# Substitutions in a minibinder for dihydrofolate reductase

A methionine sits beside a proline on a loop of dihydrofolate reductase from Enterobacterales, forming a greasy patch with lysines and arginines nearby. This enzyme is our target, and an 89-residue minibinder meets the patch with its first and third helices.

Target sequence: MNISIIVAMSQNLVIGQKNSIPWNIPKDLSWFKKHTIKKSIIMGRKTWESIGRVLPMRQNIVLTRQKNIKNTNVLFVNSISKAIQSALYKNEIMIIGGSNLYNQMLTSANKLYITHIEKYILGDTYFPTYDHLPWKIIFKKKIIEHEKTKNSFYVTFKILKKIT

Starting binder: SEEEERERLEDELLKLFDELYELLKKARKTGDFEKYIDKIREVIKEMKEIVRKLGDAEEFPLWFMQYVSVVFGGDEKAKNKFLRILRGQ

All structures here, and all verdicts on whether binding rises, falls or holds, are computed rather than measured. Each variant makes one substitution in the incumbent, the best design so far.

1. Q66→F changes a helix 3 glutamine that touches target V54 and V74 and hydrogen-bonds to the backbone of R58 and N60. Against the incumbent, this variant loses on predicted affinity. The phenylalanine contacts only target N73, and its ring cannot replace those hydrogen bonds, which probably explains the loss.

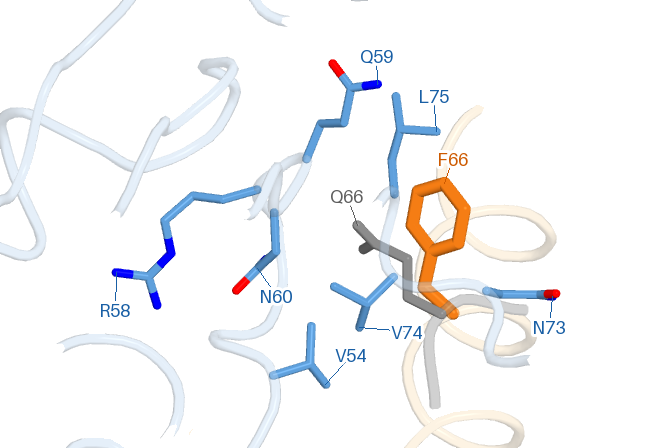
Q66→F near target V54, R58, N60 and N73, with the old side chain gray, the new one orange and target residues blue. Here and below, any dashes link polar atoms that lie close in one sampled model; a bond that most other predictions lack is treated as absent in the text.

2. L14→K replaces a helix 1 leucine that rests on target K33, P56 and M57. Checked in silico, it looks like a large downgrade. The model finds no reliable placement for the binder, plausibly because burying a charge against proline and methionine is costly.

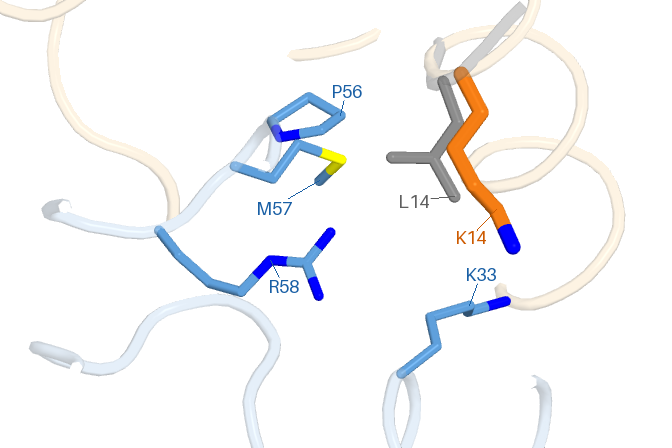
L14→K laid onto the earlier design's pose, beside target K33, P56 and M57.

3. E10→D shortens a helix 1 glutamate that leans on target I37. Predicted association is favored over the starting design, so this variant becomes the incumbent. D10 keeps I37, adds target M57 and forms a salt bridge with K38, although binder W63 loses its hydrogen bond to target Y89. The shorter side chain seems to position its charge better.

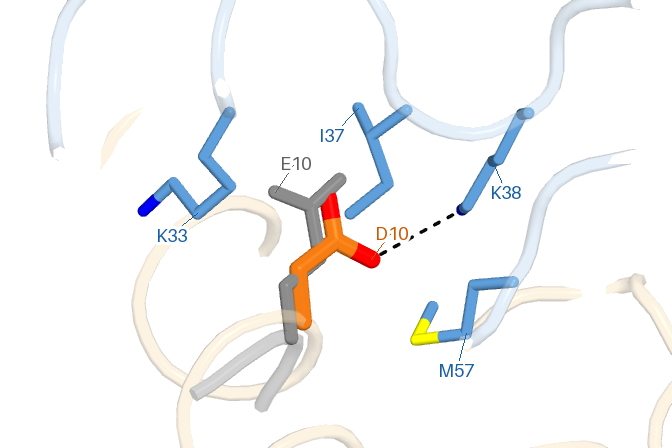
E10→D with target I37, K38 and M57.

4. F17→M alters the helix 1 ring that lies against target P56 and M57. Swap it in and the design ends up a much weaker binder in the prediction. No dependable bound structure emerges. A flat, rigid ring may cover this patch in a way that flexible methionine cannot, although both are hydrophobic.

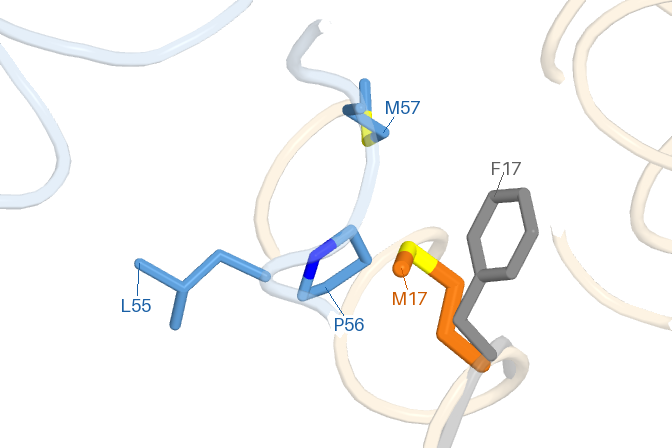
F17→M superimposed on the earlier design's pose, by target P56 and M57.

5. L14→V trims the leucine, which now touches target K33, I37, P56 and M57. The variant ties with the incumbent on computed affinity, and leucine stays. Valine reaches only P56. Taken with the lysine result, this suggests that nonpolar character matters more here than reach.

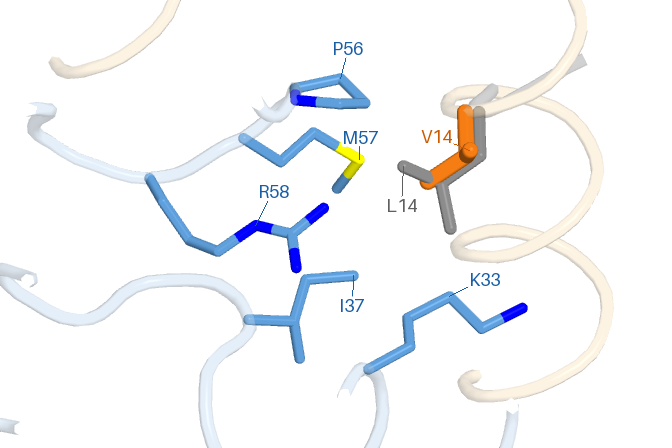
L14→V among target K33, I37, P56 and M57.

6. D18→Y replaces a helix 1 aspartate that forms a salt bridge with target R53. In silico, it looks like a wash. The tyrosine settles against target P56 instead, perhaps making up for the lost charge pair.

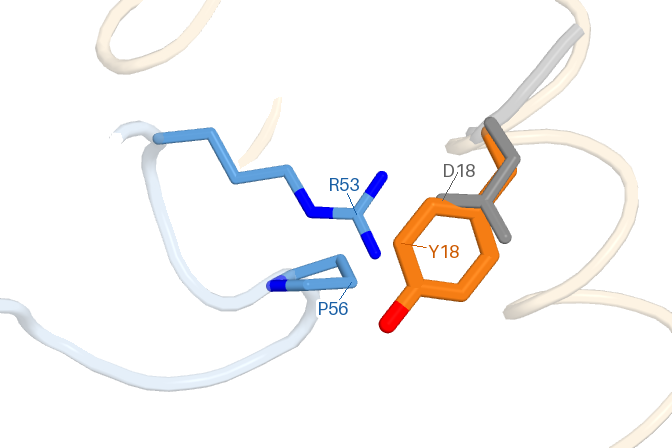
D18→Y beside target R53 and P56.

7. D11→Q neutralizes the helix 1 partner of target K33. Modelled association is on par with the incumbent. Glutamine makes no lasting target contact, so the salt bridge appears to contribute little, as is common for charge pairs exposed to water.

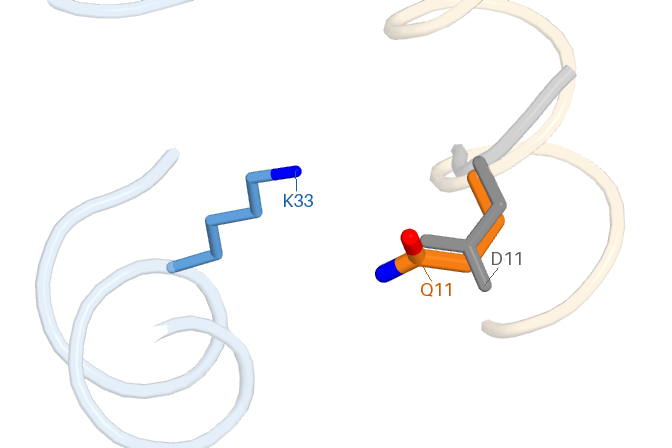
D11→Q with target K33.

8. W63→L shrinks a helix 3 tryptophan that presses against target K38 and M57. With leucine swapped in, predicted binding ends up far weaker. The binder's position is too uncertain to read contacts from, but leucine probably cannot fill the space that the broad indole ring occupies.

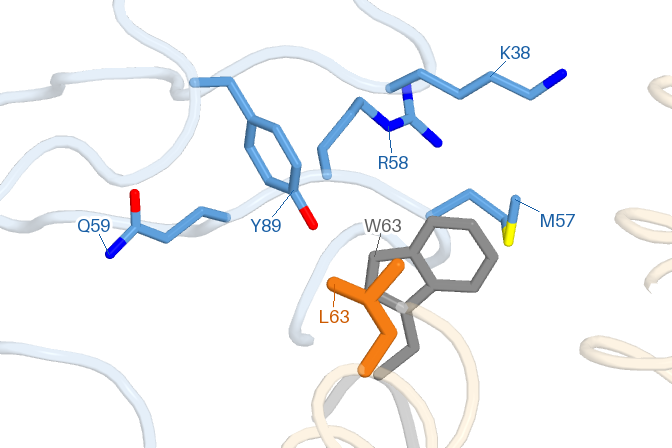
W63→L near target K38, M57 and R58.

9. D18→E lengthens the acid paired with target R53. Against the incumbent, the variant ties on predicted affinity. Glutamate keeps the salt bridge. With tyrosine also tolerated, this position seems undemanding.

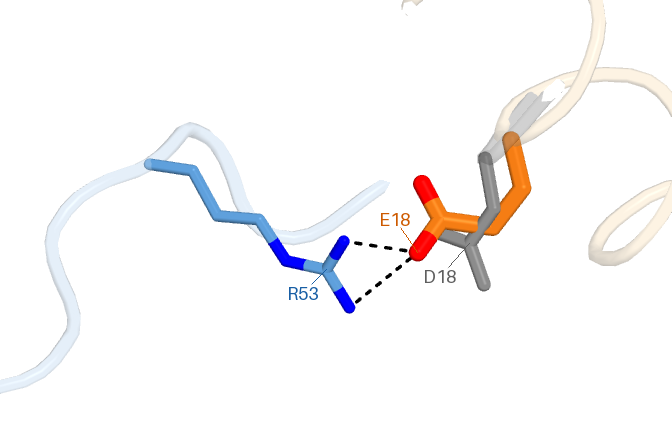
D18→E with target R53.

10. N80→E adds a charge on helix 4, where the asparagine has no persistent contact with the target. The computed result looks like a wash. Glutamate makes no such contact either, and binder S69 easing away from target N73 has no apparent cost.

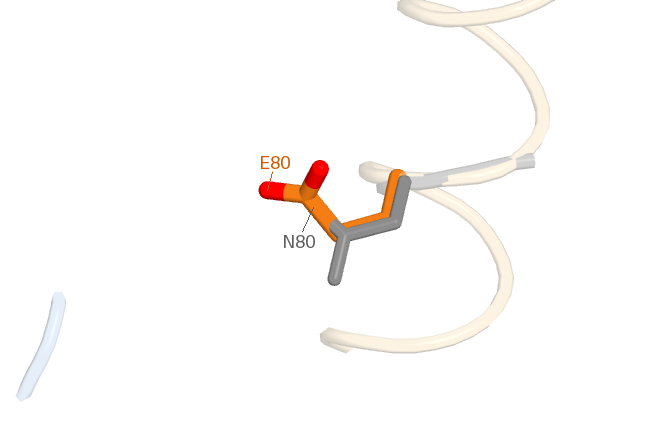
N80→E, with no target residue close enough to draw.

11. V70→R replaces a helix 3 valine nestled against target W48 and V54. Predicted association is disfavored relative to the incumbent. Arginine keeps both neighbors and adds a hydrogen bond to the backbone of target G52, while binder Q66 loses touch with target N73. The cost of fitting a long, charged side chain into a nonpolar spot may outweigh the new bond.

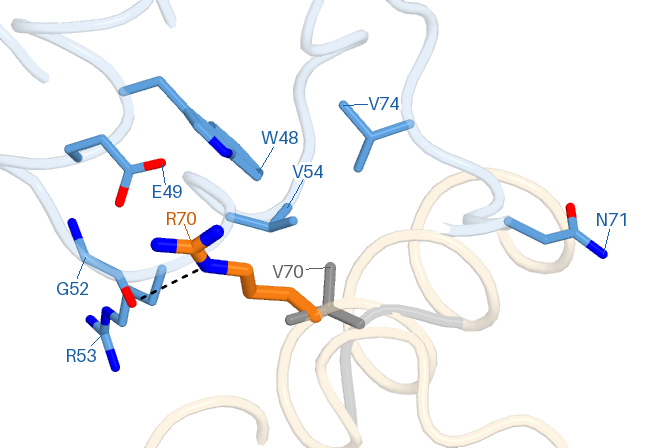
V70→R among target W48, G52 and V54.

12. Y67→E changes a helix 3 tyrosine that touches target V54 and P56 and hydrogen-bonds to the V54 backbone. Swap it in and the design ends up a stronger predicted binder, and the new incumbent. E67 still touches V54 and forms a salt bridge with target R53. From this position, pairing with the arginine is apparently worth more than the tyrosine's contacts.

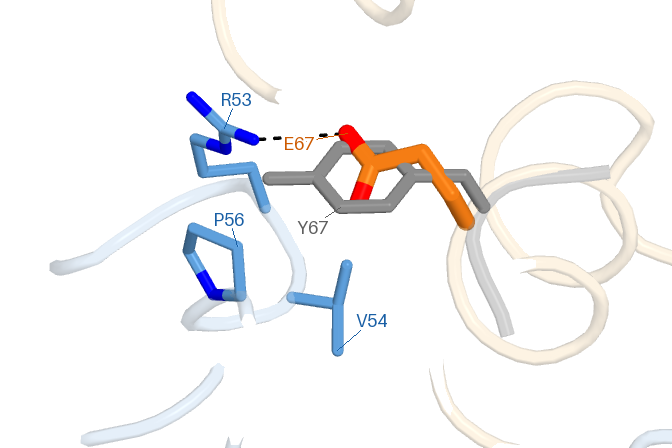
Y67→E with target R53, V54 and P56.

13. Y21→E puts an acid in place of a helix 1 tyrosine lying against target R53. The variant loses to the incumbent on modelled affinity. E21 forms a salt bridge with R53, but contacts shift elsewhere: despite some gains, binder D10, L62 and M65 let go of target M57, Q59 and N73, respectively. That rearrangement may cost more than the bridge earns.

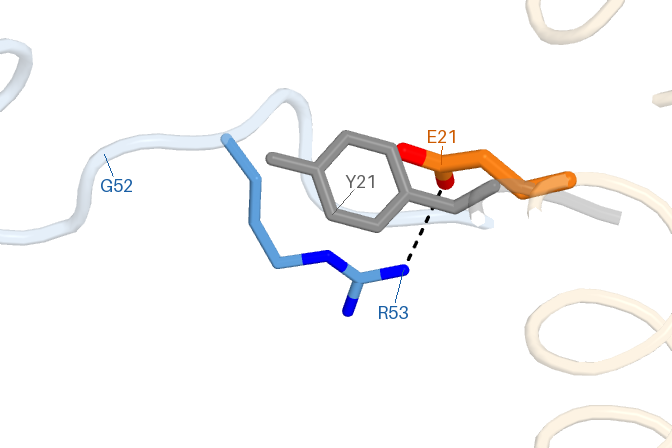
Y21→E beside target G52 and R53.

14. G73→I gives a side chain to a binder loop position with no stable target contact. Checked in silico, it looks like an upgrade, and it is carried forward. The isoleucine only grazes target I69, so the benefit may be indirect. Binder S69 moves its side-chain hydrogen bond from target N73 to T72, and binder V70 takes over from E67 against target V54.

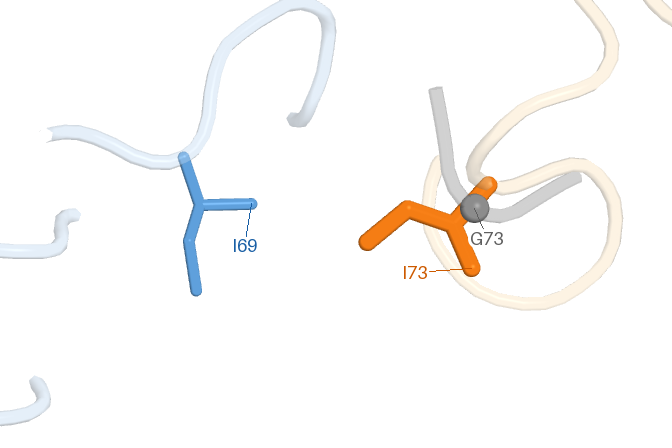
G73→I near target I69.

15. D11→Q removes the salt bridge to target K33, this time in the incumbent carrying D10, E67 and I73. Computed association is on par with that design. Glutamine again finds no steady partner, which supports the idea that this bridge is dispensable.

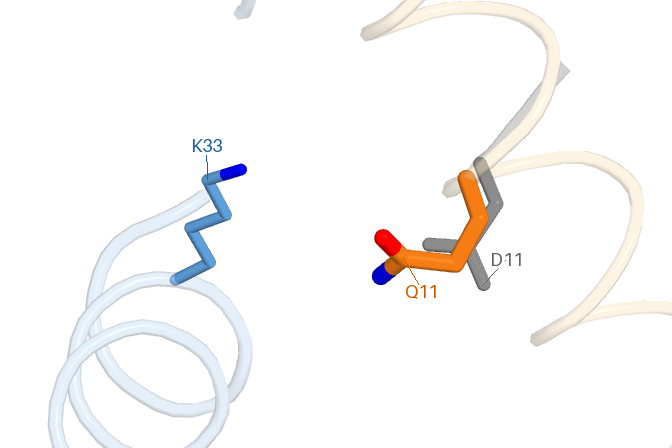
D11→Q beside target K33.

16. W63→L is also applied to this incumbent, where the tryptophan still covers target K38 and M57. The design ends up a far weaker binder by prediction. Leucine touches target M57 and R58 but misses K38, and binder S69 trades its hydrogen bond to target T72 for N73. The likely problem is again the missing breadth of the ring.

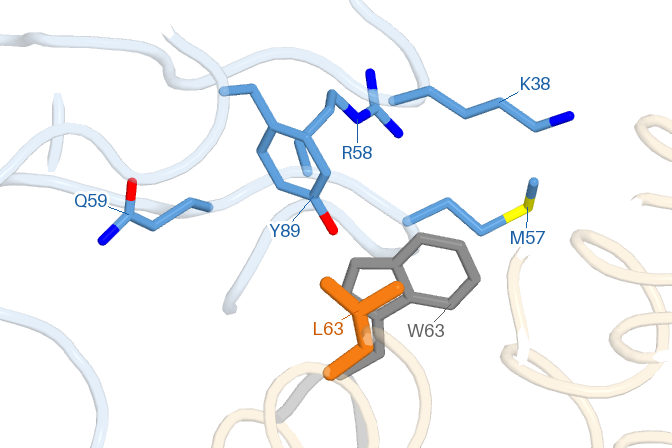
W63→L with target K38, M57, R58 and Y89.

17. Y21→D places a short acid where the tyrosine meets target R53. The variant ties on predicted affinity, and the incumbent stands. Aspartate touches R53 without forming a salt bridge. Neither losing the ring nor adding a charge can therefore explain the glutamate result alone. The difference may be that aspartate disturbs less of the surrounding interface.

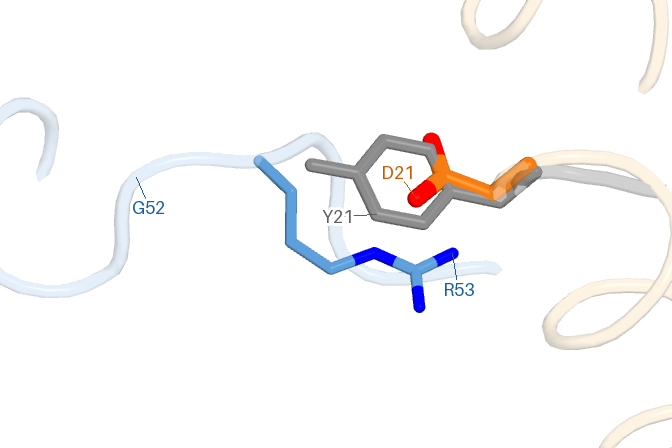
Y21→D beside target G52 and R53.

The best design of the series carries E10→D/Y67→E/G73→I. It ranks far above the start in predicted binding, and its interface is modelled with confidence.

Final binder: SEEEERERLDDELLKLFDELYELLKKARKTGDFEKYIDKIREVIKEMKEIVRKLGDAEEFPLWFMQEVSVVFIGDEKAKNKFLRILRGQ

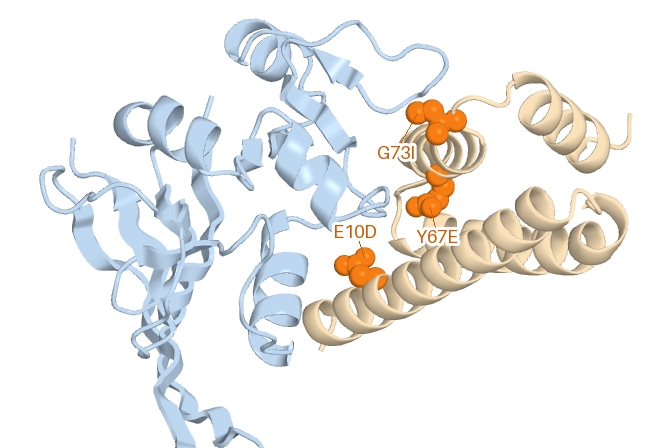
The whole final complex, with the target pale blue, the binder pale orange and the side chains from E10→D/Y67→E/G73→I as orange spheres.

So what does this target want? Above all, the predictions favor nonpolar cover for its P56 and M57: broad aromatic rings at binder positions 17 and 63, and an aliphatic residue, leucine or valine, at 14. On helix 3, they prefer a glutamine at 66 that can hydrogen-bond to the target backbone, and a compact valine at 70 against target W48 and V54. In the binder loop that follows, isoleucine is favored over glycine at 73, though its direct contact hardly explains why.

Around that center, the predictions reward acids in particular places: aspartate at binder position 10 for target K38, and glutamate at 67 for target R53. A salt bridge is no guarantee, since those from binder positions 11 and 18 can each be given up without a predicted penalty, and glutamate at 21 forms one yet ranks lower. The main changes to avoid in the binder are replacing the rings at 17 and 63 with slimmer side chains, putting positive charge at 14 or 70, and trading the hydrogen bonds at 66 for hydrophobic bulk.